# A nanobody on the helical face of a Nostoc tetratricopeptide repeat protein

The binder covered a surface formed by neighbouring helices of a tetratricopeptide repeat protein from Nostoc, where nonpolar side chains lay among lysines, glutamates and glutamines. It was a nanobody (VHH), and all three of its CDR loops reached this surface. Every structure and outcome described here came from computational prediction, and none was checked by experiment.

Target sequence: MAIRLTDTPKVPTLTAEDFFNQGLDKQKKGDLQGAITAYTEAIRLNPNFAPAYYNRGVVRTELGDKKGAITDLQQAADIFKQQGKIEDYQKALEIINQLQK

Starting nanobody: QVQLQESGGGLVQAGGSLRLSCAVSGIKFWLAIMYWYRQAPGKQRELVAIITSDGNTKYADSAKGRFTISRDNTKNTVYLQMDNLKPEDTAVYYCNADYAFLDYWGQGTQVTVSS

Predicted structure:
């Protein structure tokens, strides 16, 4: 008895969350450019994946890219608000406010 | 490398006070949301207090009115002032940093409140 590809569940592919988790691992290890690359891929796969914008914004803050950080954090905040994730929305706004001071 | 180092624990009589400190290095401290947790023998770890990057605070019911969380971003340090201590406050106290969906923990400091 053979299992045909058409009779099995869809073959797993890497998701936005998978690349986000790769970004978290790289960020934790201090590979900040690698983290940006991974978060960027998460965003490409799912442009509404707010955590990836949020974390890319934080890494950009660490790297001194204030303008890029604010852009990313604003996008994260907008998506969190749309999703009703008010606590995460407020976290993003707090960082934006500190960066603009 | 990220380090969270608690200090200030010890033995104190009921009704007394202690101030815990947690020094943080290896991240941009002002971006972190800081937490204090505690774990008594045989119990699950429980939240005590939260302080956000912008300085807003929240407390567990068991801590309200007795404990005060604060932070000093110039010293990269979070504090827990514990007043009117009770024997049920005996626990290992841990600081925790939430940093961009990353989670960092200190090793803990023992607080023992004798009756």
């Amino acid at each position: 008895m053979a299992i045909r590809l058409t009779d099995t569940p869809k073959v797993p592919t890497l998701t936005a969350e998978d690349f986000f988790n790769q970004g978290l691992d790289k960020q934790k290890k201090g590979d900040l450019q690698g983290a940006i690359t991974a978060y960027t891929e998460a965003i490409r796969l799912n442009p509404n994946f707010a955590p990836a914008y949020y974390n890319r914004g934080v890494v950009r803050t660490e790297l001194g890219d204030k303008k890029g950080a604010i852009t990313d954090l604003q996008q994260a905040a907008d998506i969190f608000k749309q999703q009703g994730k008010i606590e995460d929305y407020q976290k993003a706004l707090e960082i934006i406010n500190q960066l603009q001071k | 490398q990220v380090q969270l180092q608690e200090s200030g624990g010890g033995l104190v009589q009921a009704g007394g006070s202690l101030r815990l400190s947690c020094a943080v290095s290896g991240i941009k401290f002002w971006l972190a949301i800081m937490y204090w947790y505690r774990q008594a023998p045989g119990k699950q770890r429980e939240l005590v207090a939260i302080i956000t990057s912008d300085g807003n605070t929240k407390y567990a019911d068991s801590a309200k009115g007795r404990f005060t969380i604060s932070r000093d971003n110039t010293k990269n340090t979070v504090y827990l002032q514990m007043d009117n201590l009770k024997p049920e406050d005996t626990a290992v106290y841990y600081c925790n940093a939430d940093y961009a969906f990353l989670d960092y923990w200190g090793q803990g400091t023992q607080v023992t409140v004798s009756s």

Residues are numbered sequentially along each chain, without an antibody numbering scheme. Each variant was made from, and compared with, the best design so far, called the baseline.

## CDR1 and CDR2 beside the target's C-terminal helix

The first swap was D54L in CDR2, where the aspartate had rested against target E94, a like charge. The modelled interface was about as good as before. The leucine touched target E94 and Q98 and made a backbone hydrogen bond to E94, while binder T52 and S53 gained hydrogen bonds. Removing the apparent repulsion brought no net benefit here, and the starting design remained the baseline.

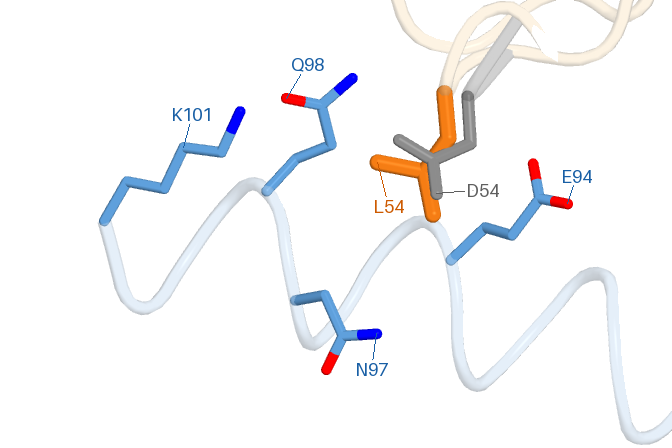
Close-up of D54L with target E94, N97, Q98 and K101, showing the old side chain in gray, the new one in orange and target residues in blue. In every panel, a dashed line is a polar contact in that particular model; only those that persist from model to model count as bonds in the text.

I33T and M34P in CDR1 were combined with K58N in CDR2. Of the old residues, only I33 had a steady contact, with target K91. Predicted binding was essentially unchanged. The threonine only grazed K91, and the other two positions still made no steady contact, suggesting that little depended on the isoleucine's fit.

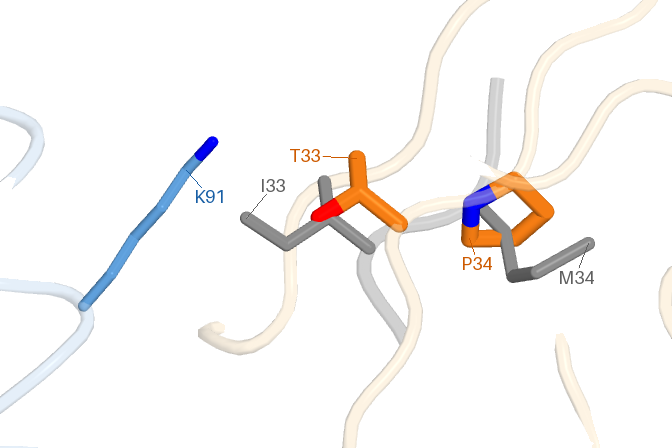
I33T and M34P, with target K91.

## CDR3 and its neighbouring loops

One variant carried D98E, Y99G and Y104D. Binder D98 had formed a salt bridge with target K91, Y99 had lain against target V58 and E62 and hydrogen-bonded to the latter, and Y104 had touched target K28. This was a much poorer predicted binder, with no reliable placement on the target. Losing two aromatic rings was a plausible cause, although the swaps could not be judged separately.

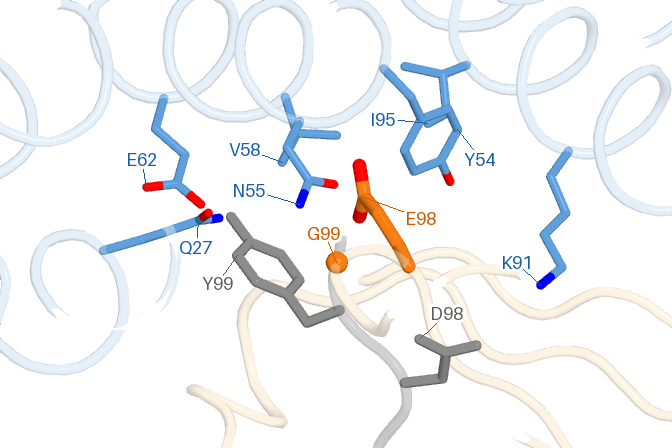
Y99G and D98E, with target residues including V58, E62 and K91.

Next came I33Q, Y99R and F101R. Besides the contacts of I33 with target K91 and Y99 with target V58 and E62, these affected the seat of binder F101 among target F20, P51, Y54 and F80. The modelled interface deteriorated sharply, and the binder's position became uncertain. Arginine probably suited that largely nonpolar pocket badly, but the other swaps may have contributed.

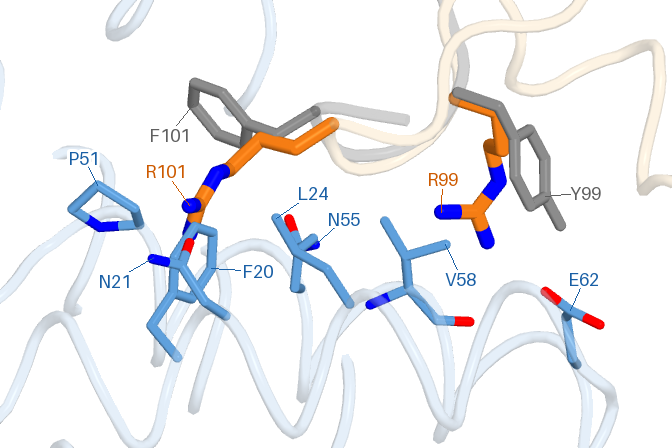
F101R and Y99R laid onto the earlier design's pose, with target residues including F20, P51, V58 and E62.

F101P took the ring from the same pocket, alongside K58R and D103Y at binder positions without steady contacts. The result was a far poorer predicted binder that could not be placed with confidence. Proline lacks phenylalanine's reach and constrains the backbone, making it the likeliest, though unproven, cause.

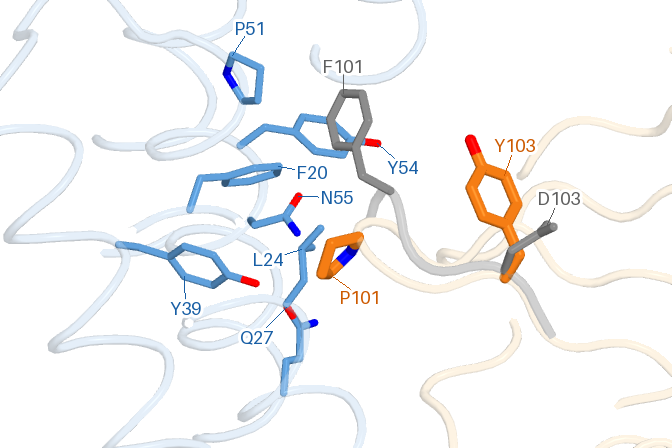
F101P and D103Y laid onto the earlier design's pose, with target residues including F20, L24, P51 and Y54.

Y104D was then tested alone, replacing the tyrosine that leaned on target K28. The modelled interface deteriorated. The aspartate formed a salt bridge with that lysine and binder S53 gained a hydrogen bond to target Q98, but binder W30 lost touch with target I95 and L99. An exposed charge pair, which competes with water, may have been worth less than a ring against the lysine's hydrocarbon chain.

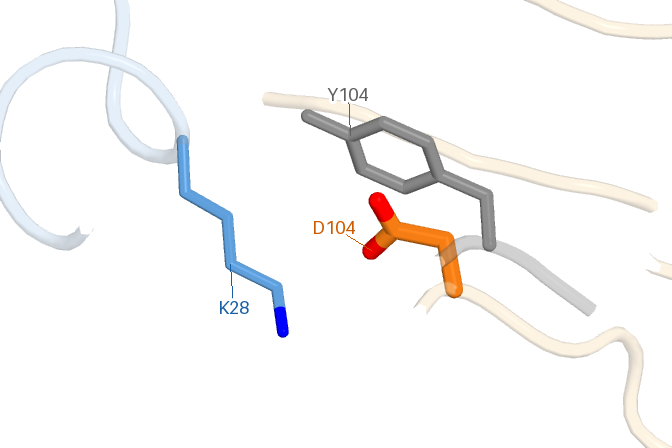
Y104D, with target K28.

## CDR1 and CDR3 over the central nonpolar patch

W30N, I33Q and Y99M were made together. Binder W30 had spread across target T61, I95, Q98 and L99, I33 had met target K91, and Y99 had covered target V58 and E62. A much poorer predicted binder resulted. The asparagine and glutamine merely brushed the target, and the methionine kept V58 but lost E62. Contact had thinned at all three sites, so no single swap could be blamed.

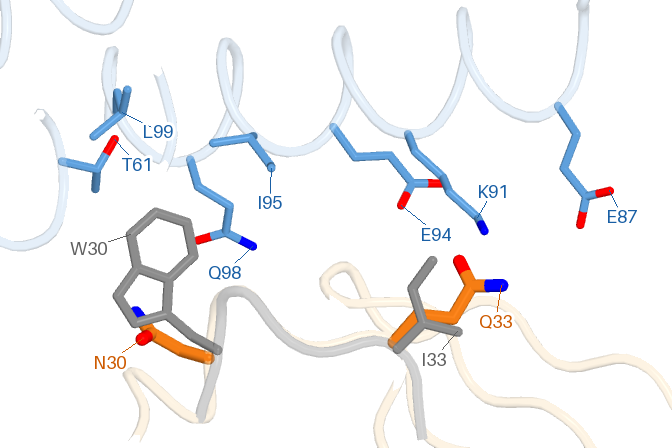
W30N and I33Q, with target residues including T61, K91, I95 and Q98.

A100F enlarged a CDR3 residue that had touched target V58 and made a backbone hydrogen bond to target N55. The modelled interface deteriorated severely, leaving no dependable binding arrangement. The loop probably ran too close to the target here to make room for a ring.

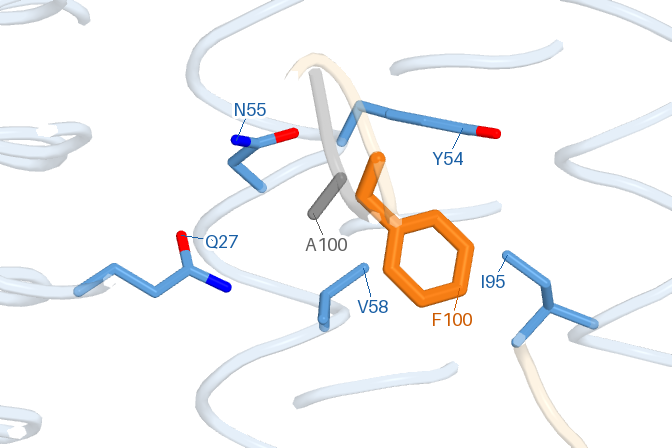
A100F, with target residues including Y54, N55 and V58.

In CDR1, L31R replaced a leucine nestled against target T61 and I95. This too was a far poorer predicted binder, and its placement was unresolved. A long, charged side chain was probably costly to bury where a compact hydrocarbon had fitted.

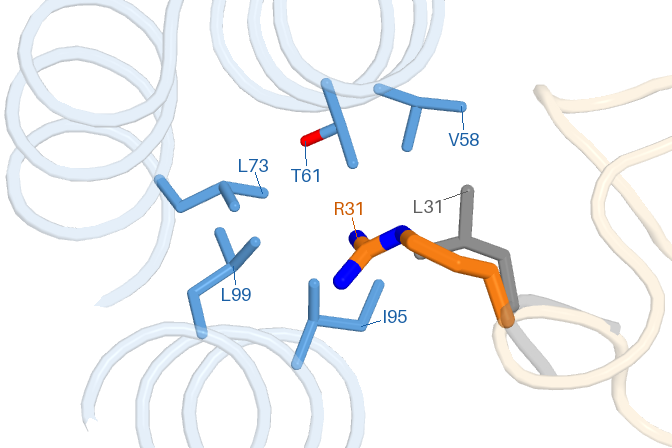
L31R laid onto the earlier design's pose, with target residues including T61, I95 and L99.

## All three loops across the helices

W30S, S53V and A100G changed one residue in each loop. W30 had covered target T61, I95, Q98 and L99, S53 had hydrogen-bonded to target E94, and A100 had met target N55 and V58. The modelled interface improved, and this variant became the baseline.

The serine touched only target Q98, while the valine lay against target E94, I95 and Q98 and bonded to E94 through its backbone. The glycine kept the backbone bond to target N55. Binder L31 also reached target Q98, binder T52 hydrogen-bonded to target E94, and binder K28 shifted from target E62 to T61. The valine's added nonpolar surface or a closer-fitting CDR3 could have helped, but the gain belonged to the three swaps as a set.

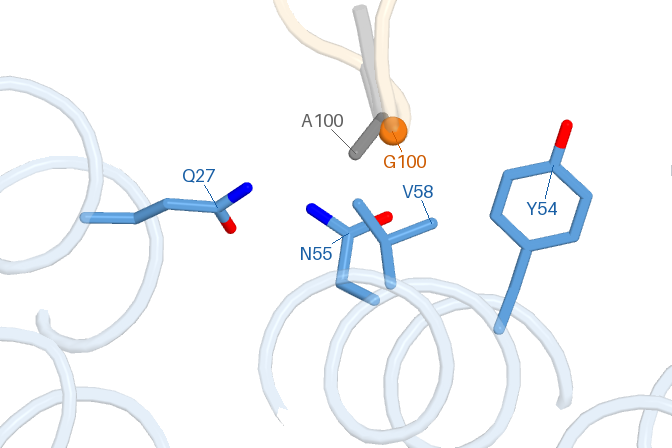
A100G, with target Q27, Y54, N55 and V58.

L31W, D54M and Y99M were tried on this new baseline. L31 had touched target T61, I95 and Q98, D54 had hydrogen-bonded to target E94 and N97, and Y99 still lay on target V58 and E62. The variant was a much poorer predicted binder with no trustworthy pose. Crowding by the tryptophan and loss of the tyrosine were both possible causes.

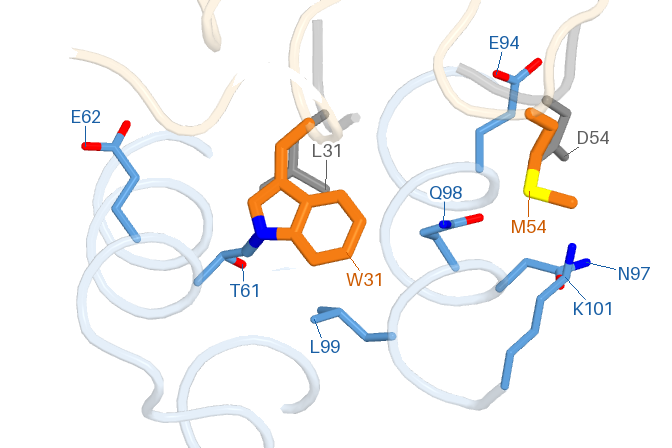
D54M and L31W, with target residues including T61, E94, N97 and Q98.

## The pocket around CDR3

F101Y added a hydroxyl to the ring that sat among target F20, P51, Y54, N55 and F80. Predicted binding held about level, and the baseline stayed. The tyrosine kept most of those neighbours, exchanged F80 for target L24, and made a backbone hydrogen bond to N55. The pocket apparently accepted either ring.

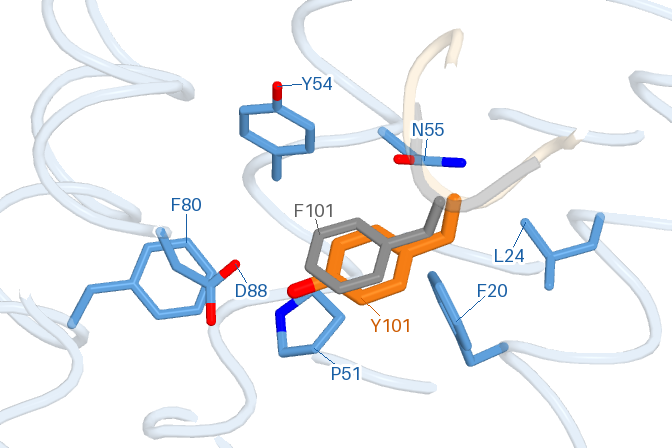
F101Y, with target residues including F20, L24, P51, Y54 and F80.

F101Q put an amide in place of that same phenylalanine, and the modelled interface deteriorated greatly. The glutamine retained contact only with target Y54. Taken with the tyrosine result, this suggested that the pocket needed a broad aromatic surface.

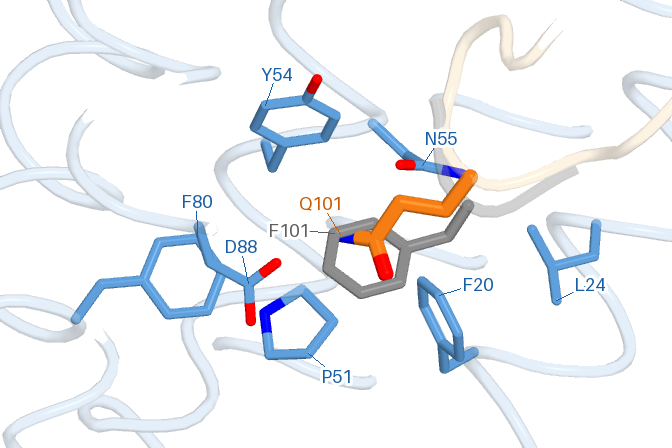
F101Q, with target residues including F20, P51, Y54 and F80.

## CDR2 at target E94

D54L was tested again, now on the baseline carrying S30, V53 and G100. Here the aspartate had sat close to the like charge of target E94, with a backbone hydrogen bond to it and another hydrogen bond to target N97. The variant was a better predicted binder and became the baseline.

The leucine kept the backbone bond and rested on target E94, N97 and Q98, while binder S30 gained a backbone hydrogen bond to Q98. Since the same swap had been neutral earlier, charge relief alone could not explain the gain. The neighbouring valine may have positioned the loop to make better use of leucine.

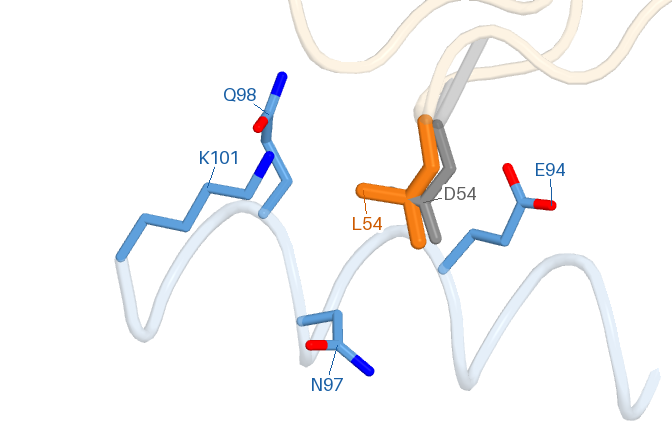
D54L, with target E94, N97, Q98 and K101.

## The surface around target T61 and E62

Y99V shortened the CDR3 residue that covered target V58 and hydrogen-bonded to target E62. The modelled interface deteriorated. The valine scarcely reached V58 and lost E62, and binder L31 no longer touched target Q98. Tyrosine probably suited this spot because its ring met a nonpolar neighbour while its hydroxyl could reach an acidic one.

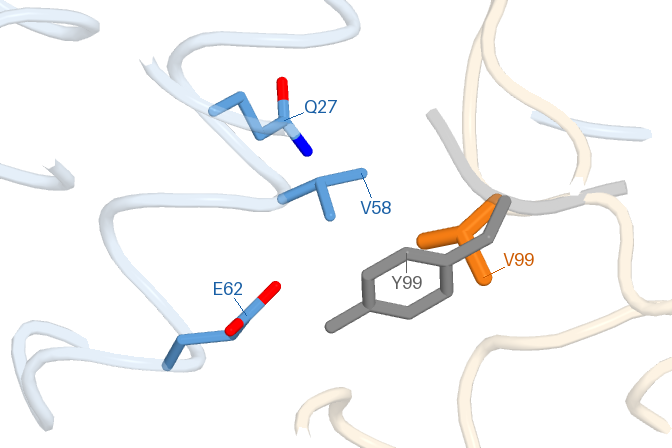
Y99V, with target Q27, V58 and E62.

K28L replaced the binder's CDR1 lysine, which had leaned on target T61. It was neither a better nor a poorer predicted binder. The leucine touched target T61 and E62, and the positive charge appeared dispensable. The baseline kept its lysine.

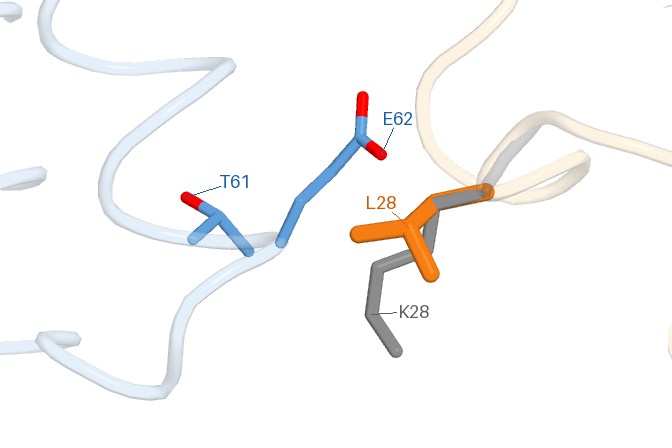
Binder K28L, with target T61 and E62.

S30W restored the original tryptophan where the serine had made a backbone hydrogen bond to target Q98. The modelled interface fared about the same, so the serine stayed. The ring regained target T61, I95, Q98 and L99, but binder L31, V53 and L54 all lost contact with Q98. These seemed to be alternative ways of covering one patch.

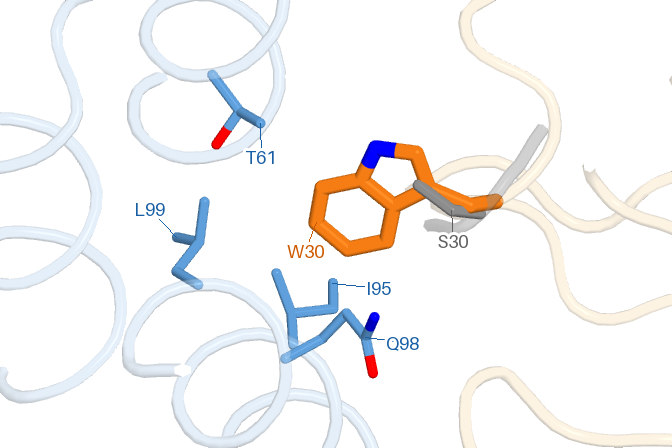
S30W, with target T61, I95, Q98 and L99.

## The base of CDR3 at target K91

D98E, on its own, lengthened the binder's acidic partner in the salt bridge with target K91. The result was a better predicted binder, and the swap was kept. The bridge persisted, binder L31 reached target L99, and the backbone hydrogen bond to target N55 passed from binder G100 to F101. The extra methylene may have let the loop settle without breaking the charge pair. The earlier loss with D98E, Y99G and Y104D therefore probably came from the tyrosine swaps.

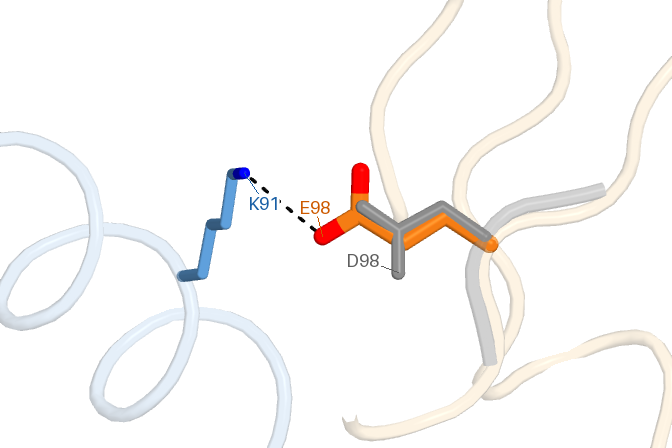
D98E, with target K91.

## The resulting interface

The best design carried W30S, S53V, D54L, D98E and A100G. It was a far better predicted binder than the start, with a confidently modelled interface.

Final nanobody: QVQLQESGGGLVQAGGSLRLSCAVSGIKFSLAIMYWYRQAPGKQRELVAIITVLGNTKYADSAKGRFTISRDNTKNTVYLQMDNLKPEDTAVYYCNAEYGFLDYWGQGTQVTVSS

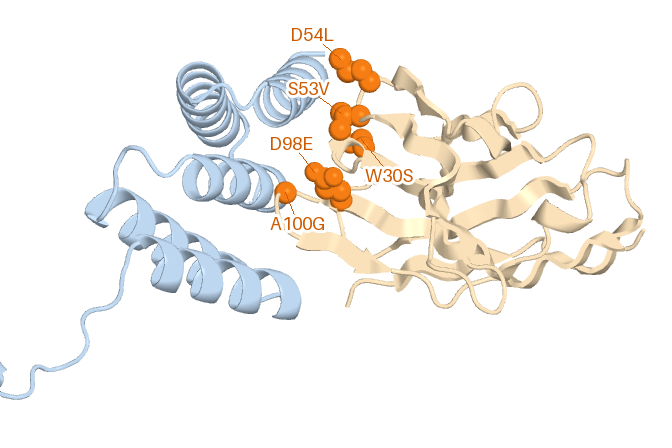
The whole final complex, with the target in pale blue, the binder in pale orange and side chains that differ from the start as orange spheres.

The predictions favored an aromatic ring, phenylalanine or tyrosine, at binder position 101, in the pocket around target F20, P51 and Y54. They also favored a small residue at binder position 100, tyrosine at 99 across target V58 and E62, and tyrosine at 104 against target K28. At binder position 98, glutamate was preferred to aspartate for pairing with target K91.

Along the target's C-terminal helix, the favored arrangement put binder L31 against target I95 and L99, with binder V53 and L54 covering target E94 and Q98 and hydrogen-bonding to E94 through the backbone. The leucine at 54 helped only after other loop changes. Binder positions 28 and 30 were more forgiving.

The predictions argued against a charge at binder position 31, bulk at 100, and trading the CDR3 aromatic rings for small or polar side chains, even where that created a salt bridge.